The starting design is a 74-residue minibinder that lays a β-sheet, a helix and its C-terminal tail against D-glycero-alpha-D-manno-heptose-1,7-bisphosphate 7-phosphatase from Prochlorococcus marinus.

Target sequence: MNKVLFLDRDGVINYDYGYVYKTNDLVFIKGIVNLIKKAKDYNYKVICITNQSGIARGLYSESDVHHFMKHLNDKLYDLIGTRLDKYYFCPHHPHIRLNHYGKKCICRKPSPGLFYKACSEFDINTAESICVGDKITDLISAEAIKINRLYLYSPNDNINLPKKYKLINSFDHVVLSN

Starting binder sequence: MVYRYRLRKSEGGILDAEVRVNDDGSFDLTAHFSASYDGEEIEYDQSFYFDVPFDEDAEDFVLQLLQELADDDR

Predicted structure:
Amino acid sequence: MNKVLFLDRDGVINYDYGYVYKTNDLVFIKGIVNLIKKAKDYNYKVICITNQSGIARGLYSESDVHHFMKHLNDKLYDLIGTRLDKYYFCPHHPHIRLNHYGKKCICRKPSPGLFYKACSEFDINTAESICVGDKITDLISAEAIKINRLYLYSPNDNINLPKKYKLINSFDHVVLSN
Amino acid sequence: MVYRYRLRKSEGGILDAEVRVNDDGSFDLTAHFSASYDGEEIEYDQSFYFDVPFDEDAEDFVLQLLQELADDDR
């Protein structure tokens, strides 16, 4: 069974400037590249799960997301010799009515559909797996598949959280096993 | 006990939420979105269960979650 580090994209891997899709806008958040490297050294799979409602909003396409993620992985490889093991994205929005992505779905976080999809494609040890998000909705979706190690990355804000969630202001505070 | 909240979504519509505190100290949160776009009525619900006491810290957490649902920017 695989240990997995689940990461949100915007606000965790890259700085979130709002509907980020252009490769020139990729800026890694301080500490995330080191966390990914350490996770891979400790035999974690690293999987990105992201909401991309910009697609439903007509701001960019699925192809734009794939192009951005290829660039992101190429940059990771240049920096630390490794890539994300997988990424999943939800292109939908429940109430935008611009295109066929404007629909209710099970993959938009906090719905756990993409986490279930990752479980169907990887043999995941959820008890030893971790989720790092910058939104409470990220943590709720991961918790639905029984991930107990749930981190909210919030470098600029104090947020009161139930004790089962860990508030962090640095990725150095993510505890990895072995 | 029941607590109610209302938020306006930044791009239109209303998010109405209710916290219901259960006998065992846990609570349920329901969030109801409603809007009208070009004469089309759009409604949907989301439900959450939290196995923690509903105190001031839990209310701050719920308000943050509701703000995330209302901002809807991802």

All structures and binding effects described here come from computation, and none has been measured.

The binder's F33, I42 and Y44 gather around the target loop bearing P94, H95 and R97. Binder F48, F50, F61 and L65 cover a hydrophobic surface centred on target I136 and I140, while binder E68 hydrogen-bonds to the backbone of target I136 and T137. In the tail, binder D72 pairs with target R108, and binder R74 reaches target D8, D16 and D134. Each step mutates the best design so far, called the parent.

Step 1 is F50Y, which adds a hydroxyl to a binder ring resting on target I140. The mutation is predicted to diminish binding and is dropped. The tyrosine leaves I140 and lies against target P162 and K164 instead. A likely reason is that the hydroxyl is poorly suited to the nonpolar site, and the displaced ring gives up useful packing.

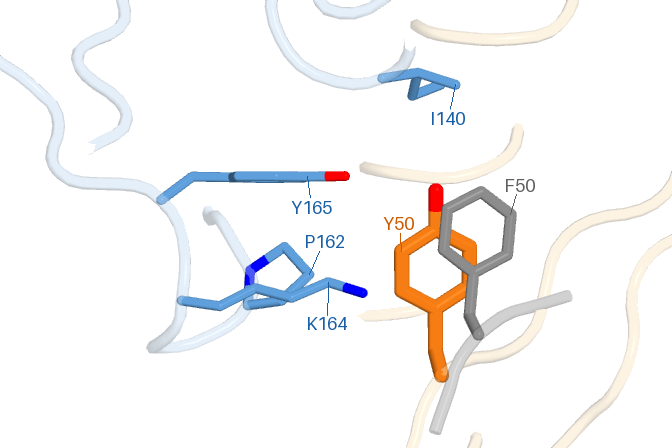
F50Y near target I140, P162, K164 and Y165, with the old side chain in gray, the new one in orange and target residues in blue. These views use one predicted model apiece and draw its polar contacts as dashes; the text follows the consensus of the predictions, so the two can differ.

Step 2, D60A, trims a residue in the binder's helix that touches and hydrogen-bonds to target N160. The change is predicted to be tolerated, with no gain, so the parent stays. Alanine loses the hydrogen bond and only grazes N160. That bond may be worth little, as is common when water can satisfy both partners.

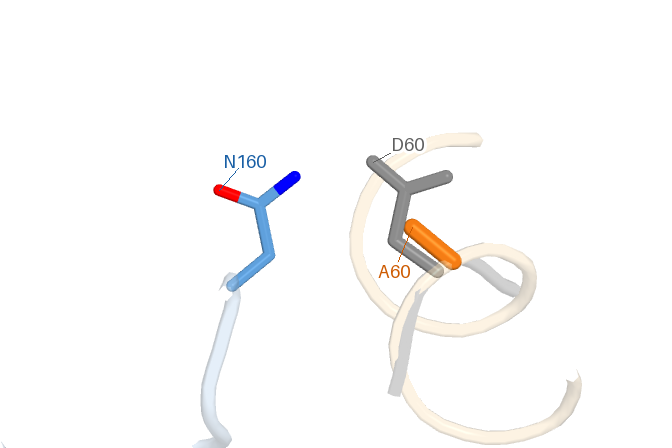
D60A beside target N160.

Step 3 makes D73N in the binder's tail, where the aspartate only brushes target Y19 and K135. Predicted binding is essentially unchanged, and D73 remains. Asparagine is similarly detached, making faint contact with target Y19, S53 and R57. The negative charge here seems to matter little.

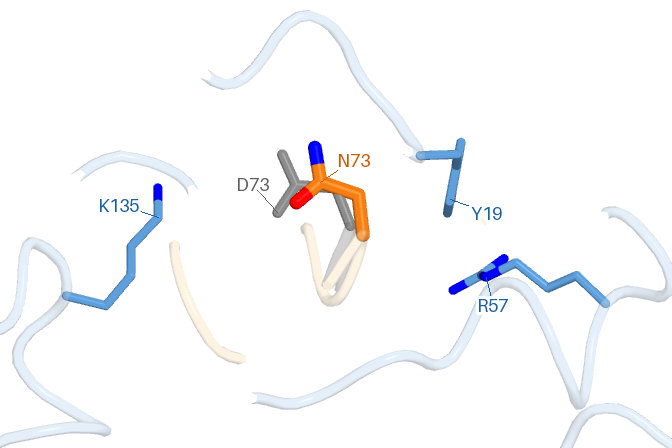
D73N with target Y19, R57 and K135.

In step 4, D57H replaces another aspartate on the binder's helix that lies against target N160 and hydrogen-bonds to it. The variant is expected to bind about as well as the parent and is not kept. Histidine maintains the contact without the hydrogen bond, again suggesting that a single polar link to N160 contributes little.

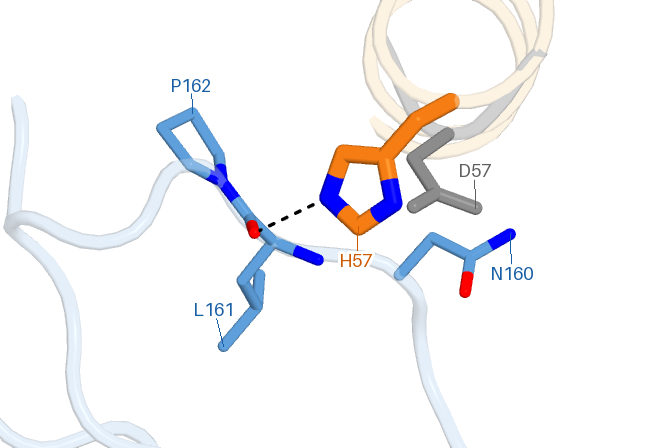
D57H alongside target N160, L161 and P162.

Step 5 is Y44E, in the binder's fourth strand, where the tyrosine leans on target P94 and H95. This is predicted to boost binding, and the variant becomes the parent. Glutamate still touches P94 and now hydrogen-bonds to H95, although the bonds from binder D57 to target N160 and binder D72 to target H95 disappear. Its methylenes probably preserve enough packing on the proline while its carboxylate gives the histidine a better partner.

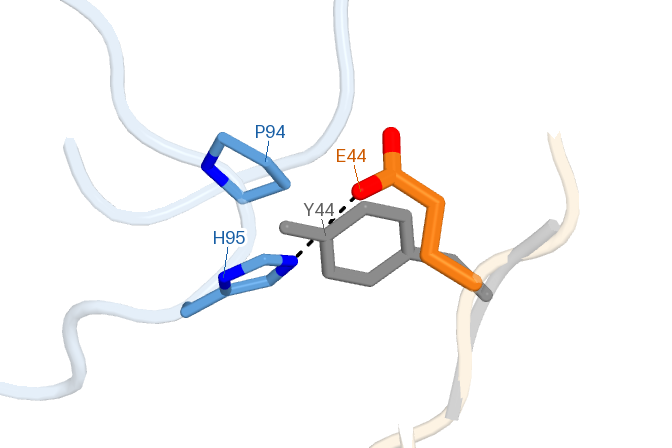
Y44E next to target P94 and H95.

Step 6 combines two binder loop mutations, V52K/R74Y. V52 sits against target P162. R74 forms salt bridges with target D8, D16 and D134 and hydrogen-bonds to the backbone of target D10. The double mutant is expected to be a weaker binder and is discarded. Lysine hardly reaches P162, while tyrosine abandons the acidic cluster to rest on target P110, its backbone bonding to target R57, H93 and R108. Losing the cation among those aspartates is a plausible cause, but the two mutations are not tested separately.

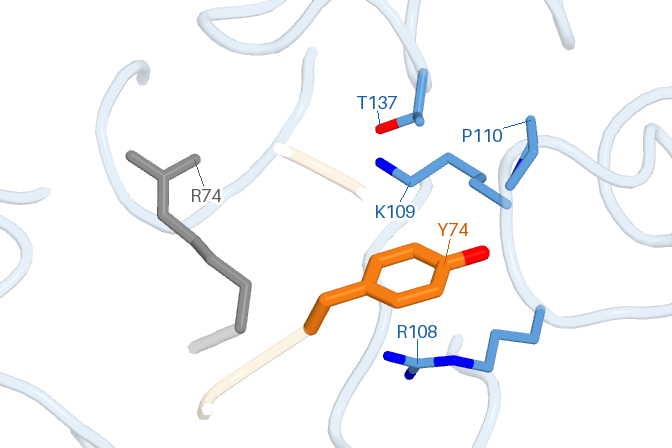
R74Y with target R108, K109, P110 and T137, the old binder superimposed on the new pose.

Step 7, D57E, lengthens the binder aspartate that still touches target N160. The substitution is predicted to be neutral, leaving the parent in place. Glutamate only skims target N160 and L161, and binder V52 slips off target P162. Like the histidine variant, this suggests that position 57 is permissive.

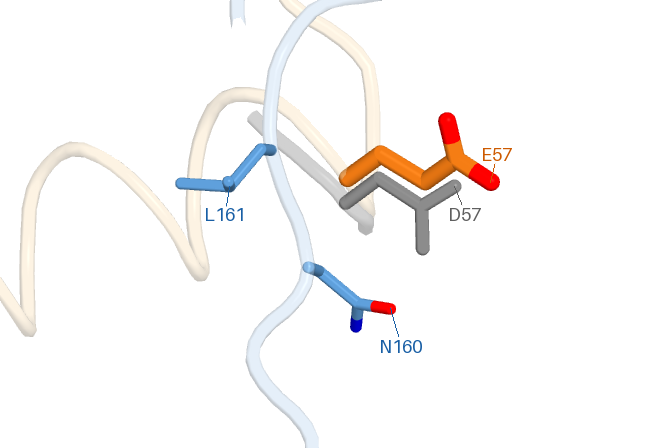
D57E near target N160 and L161.

Step 8 repeats F50Y, now in the parent carrying E44, with the binder's phenylalanine still on target I140. It is predicted to be damaging, so F50 stays. The tyrosine again moves to target P162 and K164, and this time binder F48 loses target P110 and binder V52 loses P162. The same shift in two backgrounds supports the idea that this ring is more useful on I140.

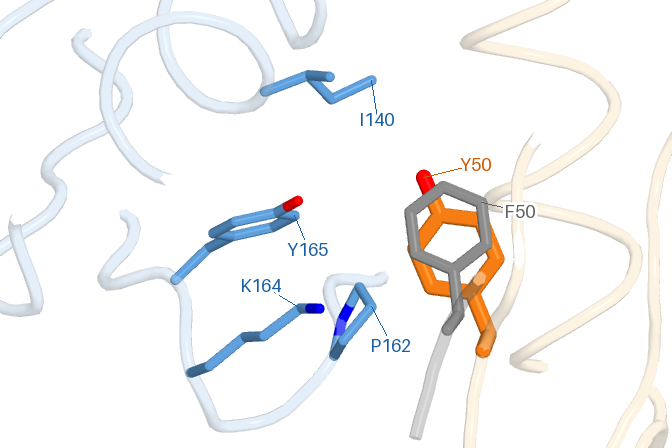
F50Y among target I140, P162, K164 and Y165.

Step 9 introduces F33H in the binder's third strand, where the phenyl ring contacts target H95. The mutation is predicted to be advantageous and joins Y44E in the parent. Histidine keeps the contact with H95. Elsewhere, binder Y37 gains packing against target I96 and L98, and binder D72 recovers its hydrogen bond to H95. The smaller, more polar ring may let the sheet settle more closely on this loop, though its own contacts do not explain the gain.

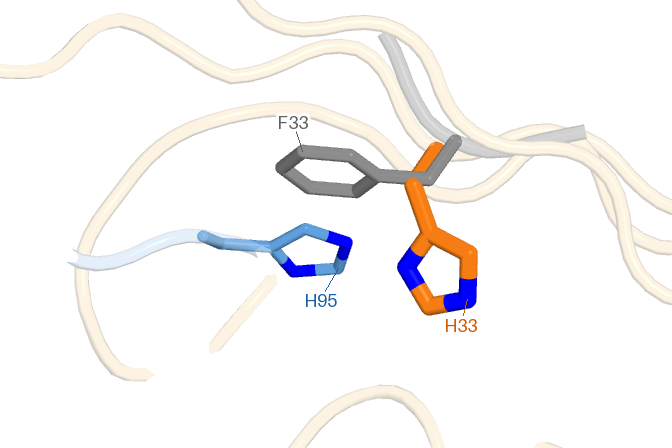
F33H beside target H95.

Step 10 is E68R, a charge reversal in the binder's helix. The glutamate lies against target K135 and I136 and accepts hydrogen bonds from the backbone of I136 and T137 and from the T137 side chain. The mutation is predicted to diminish binding sharply and is rejected. No reliable bound arrangement emerges, so the arginine's contacts cannot be described. A carboxylate suits the free backbone NH groups at the start of a target helix, whereas arginine cannot accept those bonds and would probably be repelled by K135.

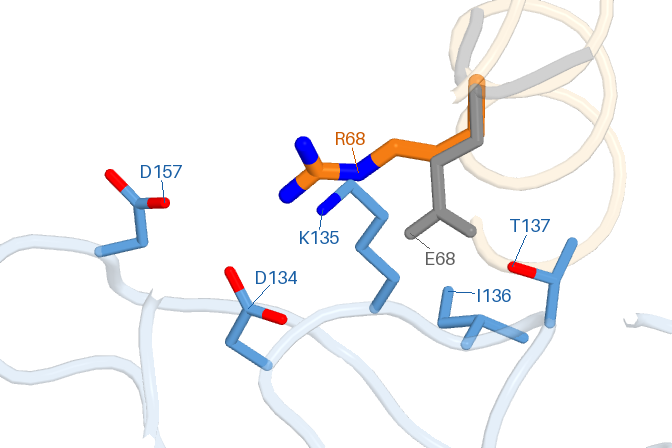
E68R with target D134, K135, I136, T137 and D157.

In step 11, E11L removes a binder loop glutamate that forms a salt bridge with target R57. The swap is predicted to be tolerated without benefit, and E11 is retained. Leucine finds target I96 instead, while binder A35 picks up target H95 and binder D72 loses its bond to that histidine. New packing may roughly offset the lost polar interactions.

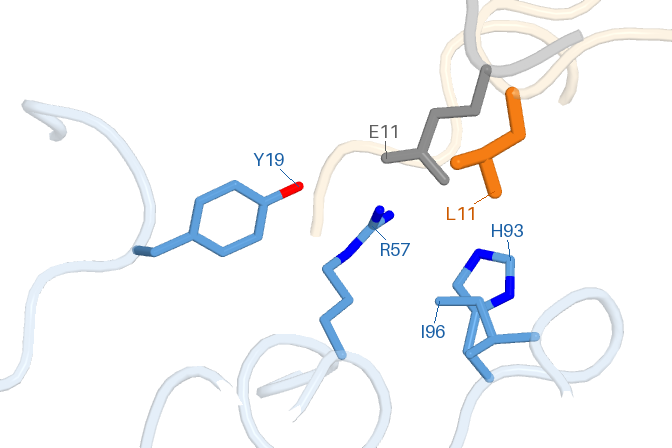
E11L amid target Y19, R57, H93 and I96.

Step 12, Y37F, takes the hydroxyl off a binder ring that lies across target I96, R97 and L98. Binding is expected to stay about level, and the parent is unchanged. Phenylalanine covers the same residues, which suggests that the ring provides the contact and the hydroxyl is dispensable.

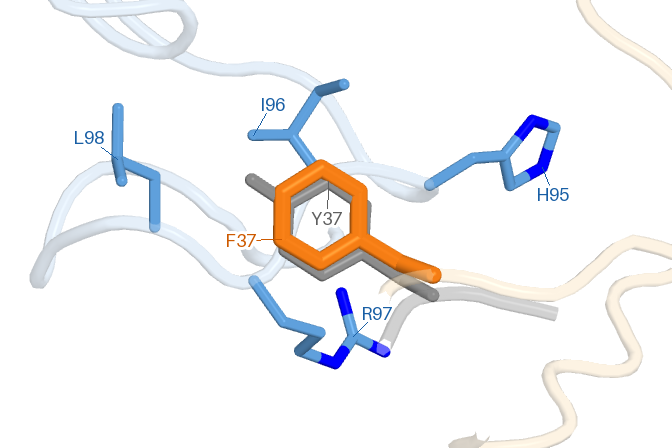
Y37F against target H95, I96, R97 and L98.

Step 13 puts Q64I into the binder's helix, where glutamine touches target I136. The predicted effect is negligible, so the mutation is not carried forward. Isoleucine holds on to I136 and also reaches target I159. The contacts alone do not show why this extra hydrophobic packing brings no benefit.

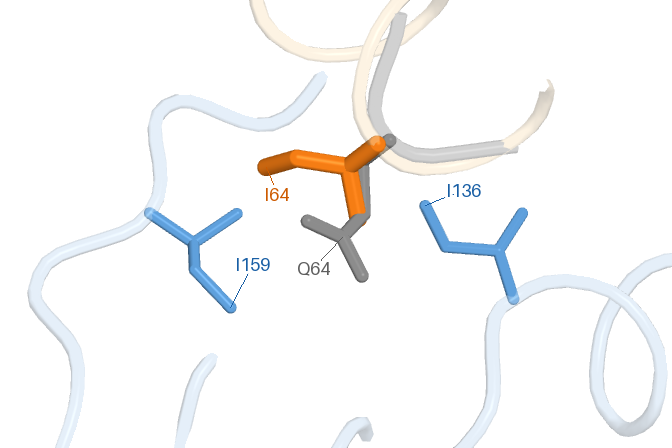
Q64I by target I136 and I159.

Step 14 is E11P/F48R. In the parent, binder E11 pairs with target R57, and binder F48 rests on target P110 and I140. The variant is expected to be a much weaker binder and is set aside. Proline makes no lasting contact with the target, and arginine stays against P110 and I140. The hydrogen bond from binder K9 to target H95 is lost, as is the backbone pairing of binder R74 with target S53. Since E11L gives up the same salt bridge harmlessly, the likelier causes are a charge placed on a nonpolar patch, a loop distorted by proline, or both.

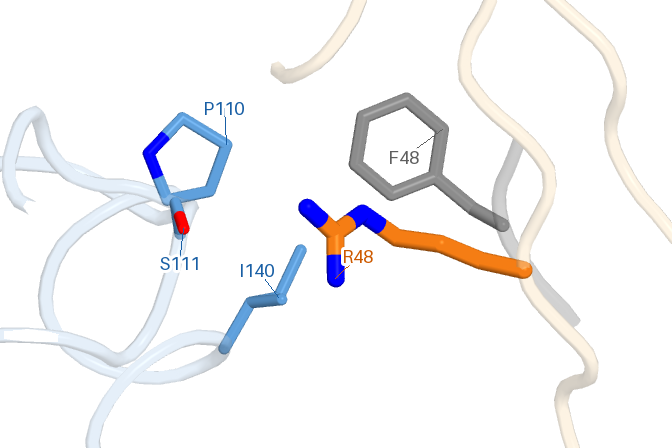
F48R with target P110, S111 and I140.

Step 15 is V52F/D57A, changing the binder valine that touches target P162 and the binder aspartate that touches target N160. Together the mutations are predicted to boost binding, and both enter the parent. Phenylalanine spreads over target P162, K164 and Y165, alanine makes only glancing contact with target N160, L161 and P162, and binder D51 gains a salt bridge to K164. Broader aromatic packing is an appealing explanation, given the neutral results of other changes at position 57, but neither mutation is tested alone.

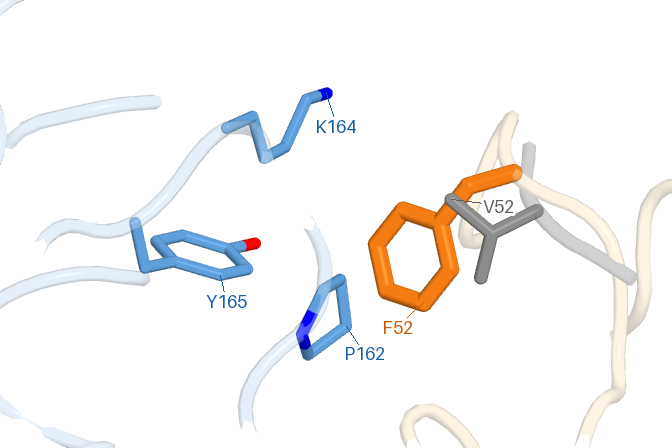
V52F near target P162, K164 and Y165.

Step 16, D73W, places a bulky ring in the binder's tail, where the aspartate now lightly brushes target Y19, S53 and R57. It is predicted to be damaging and is not adopted. Tryptophan lies against target H95 and hydrogen-bonds to it, but binder K9 and H33 lose their hold on H95, and the bridge from binder E11 to target R57 breaks. Because asparagine is tolerated here, the cost probably comes from bulk displacing existing partners more than from the lost charge.

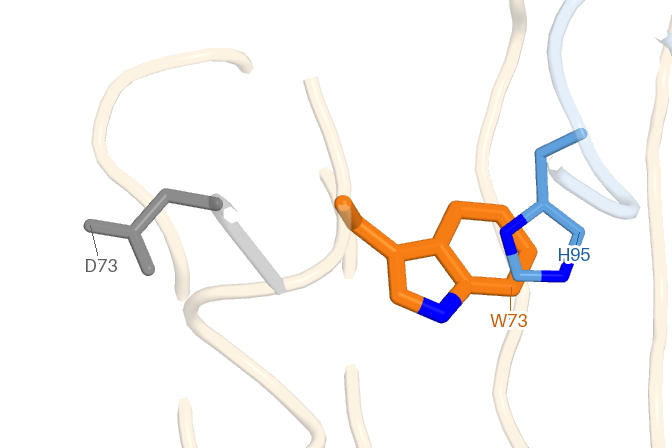
D73W beside target H95, with the old binder overlaid on the new pose.

The best design overall is the one from step 15, carrying F33H/Y44E/V52F/D57A. It is expected to be a much stronger binder than the starting design, and its interface is modelled with confidence.

Final binder sequence: MVYRYRLRKSEGGILDAEVRVNDDGSFDLTAHHSASYDGEEIEEDQSFYFDFPFDEAAEDFVLQLLQELADDDR

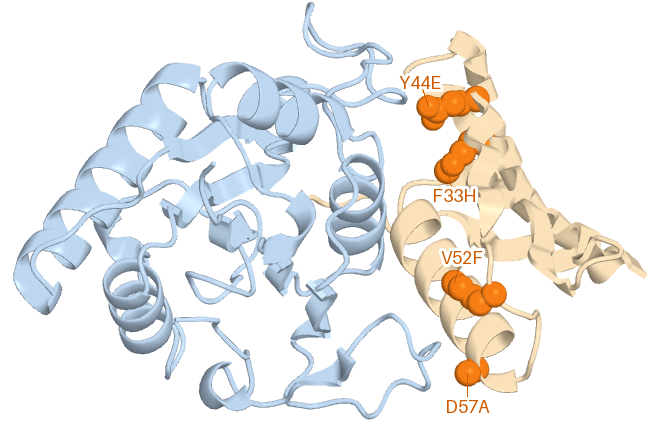
The whole final complex, with the target in pale blue, the binder in pale orange and the side chains that differ from the start as orange spheres.

Against this target, the predictions favor hydrophobic packing flanked by well-matched polar groups. Binder F48, F50, F61 and L65 supply nonpolar cover for target P110, I136 and I140, and an aromatic residue at binder position 52, introduced together with A57, extends it over target P162, K164 and Y165. A carboxylate at binder position 68 appears critical for engaging the target backbone at I136 and T137, and arginine at binder position 74 suits the cluster of target D8, D16 and D134. Around target H95, the predictions prefer histidine at binder position 33 and glutamate at 44 to the original phenylalanine and tyrosine, while either tyrosine or phenylalanine serves at 37.

Binder positions 11, 57, 60 and 64 accept the single substitutions tried with little predicted effect. The changes to avoid in the binder are a positive charge at 68, a hydroxyl on the ring at 50 and a bulky residue at 73 that competes for target H95. The predictions also disfavor V52K/R74Y and, strongly, E11P/F48R, though that evidence applies only to the pairs.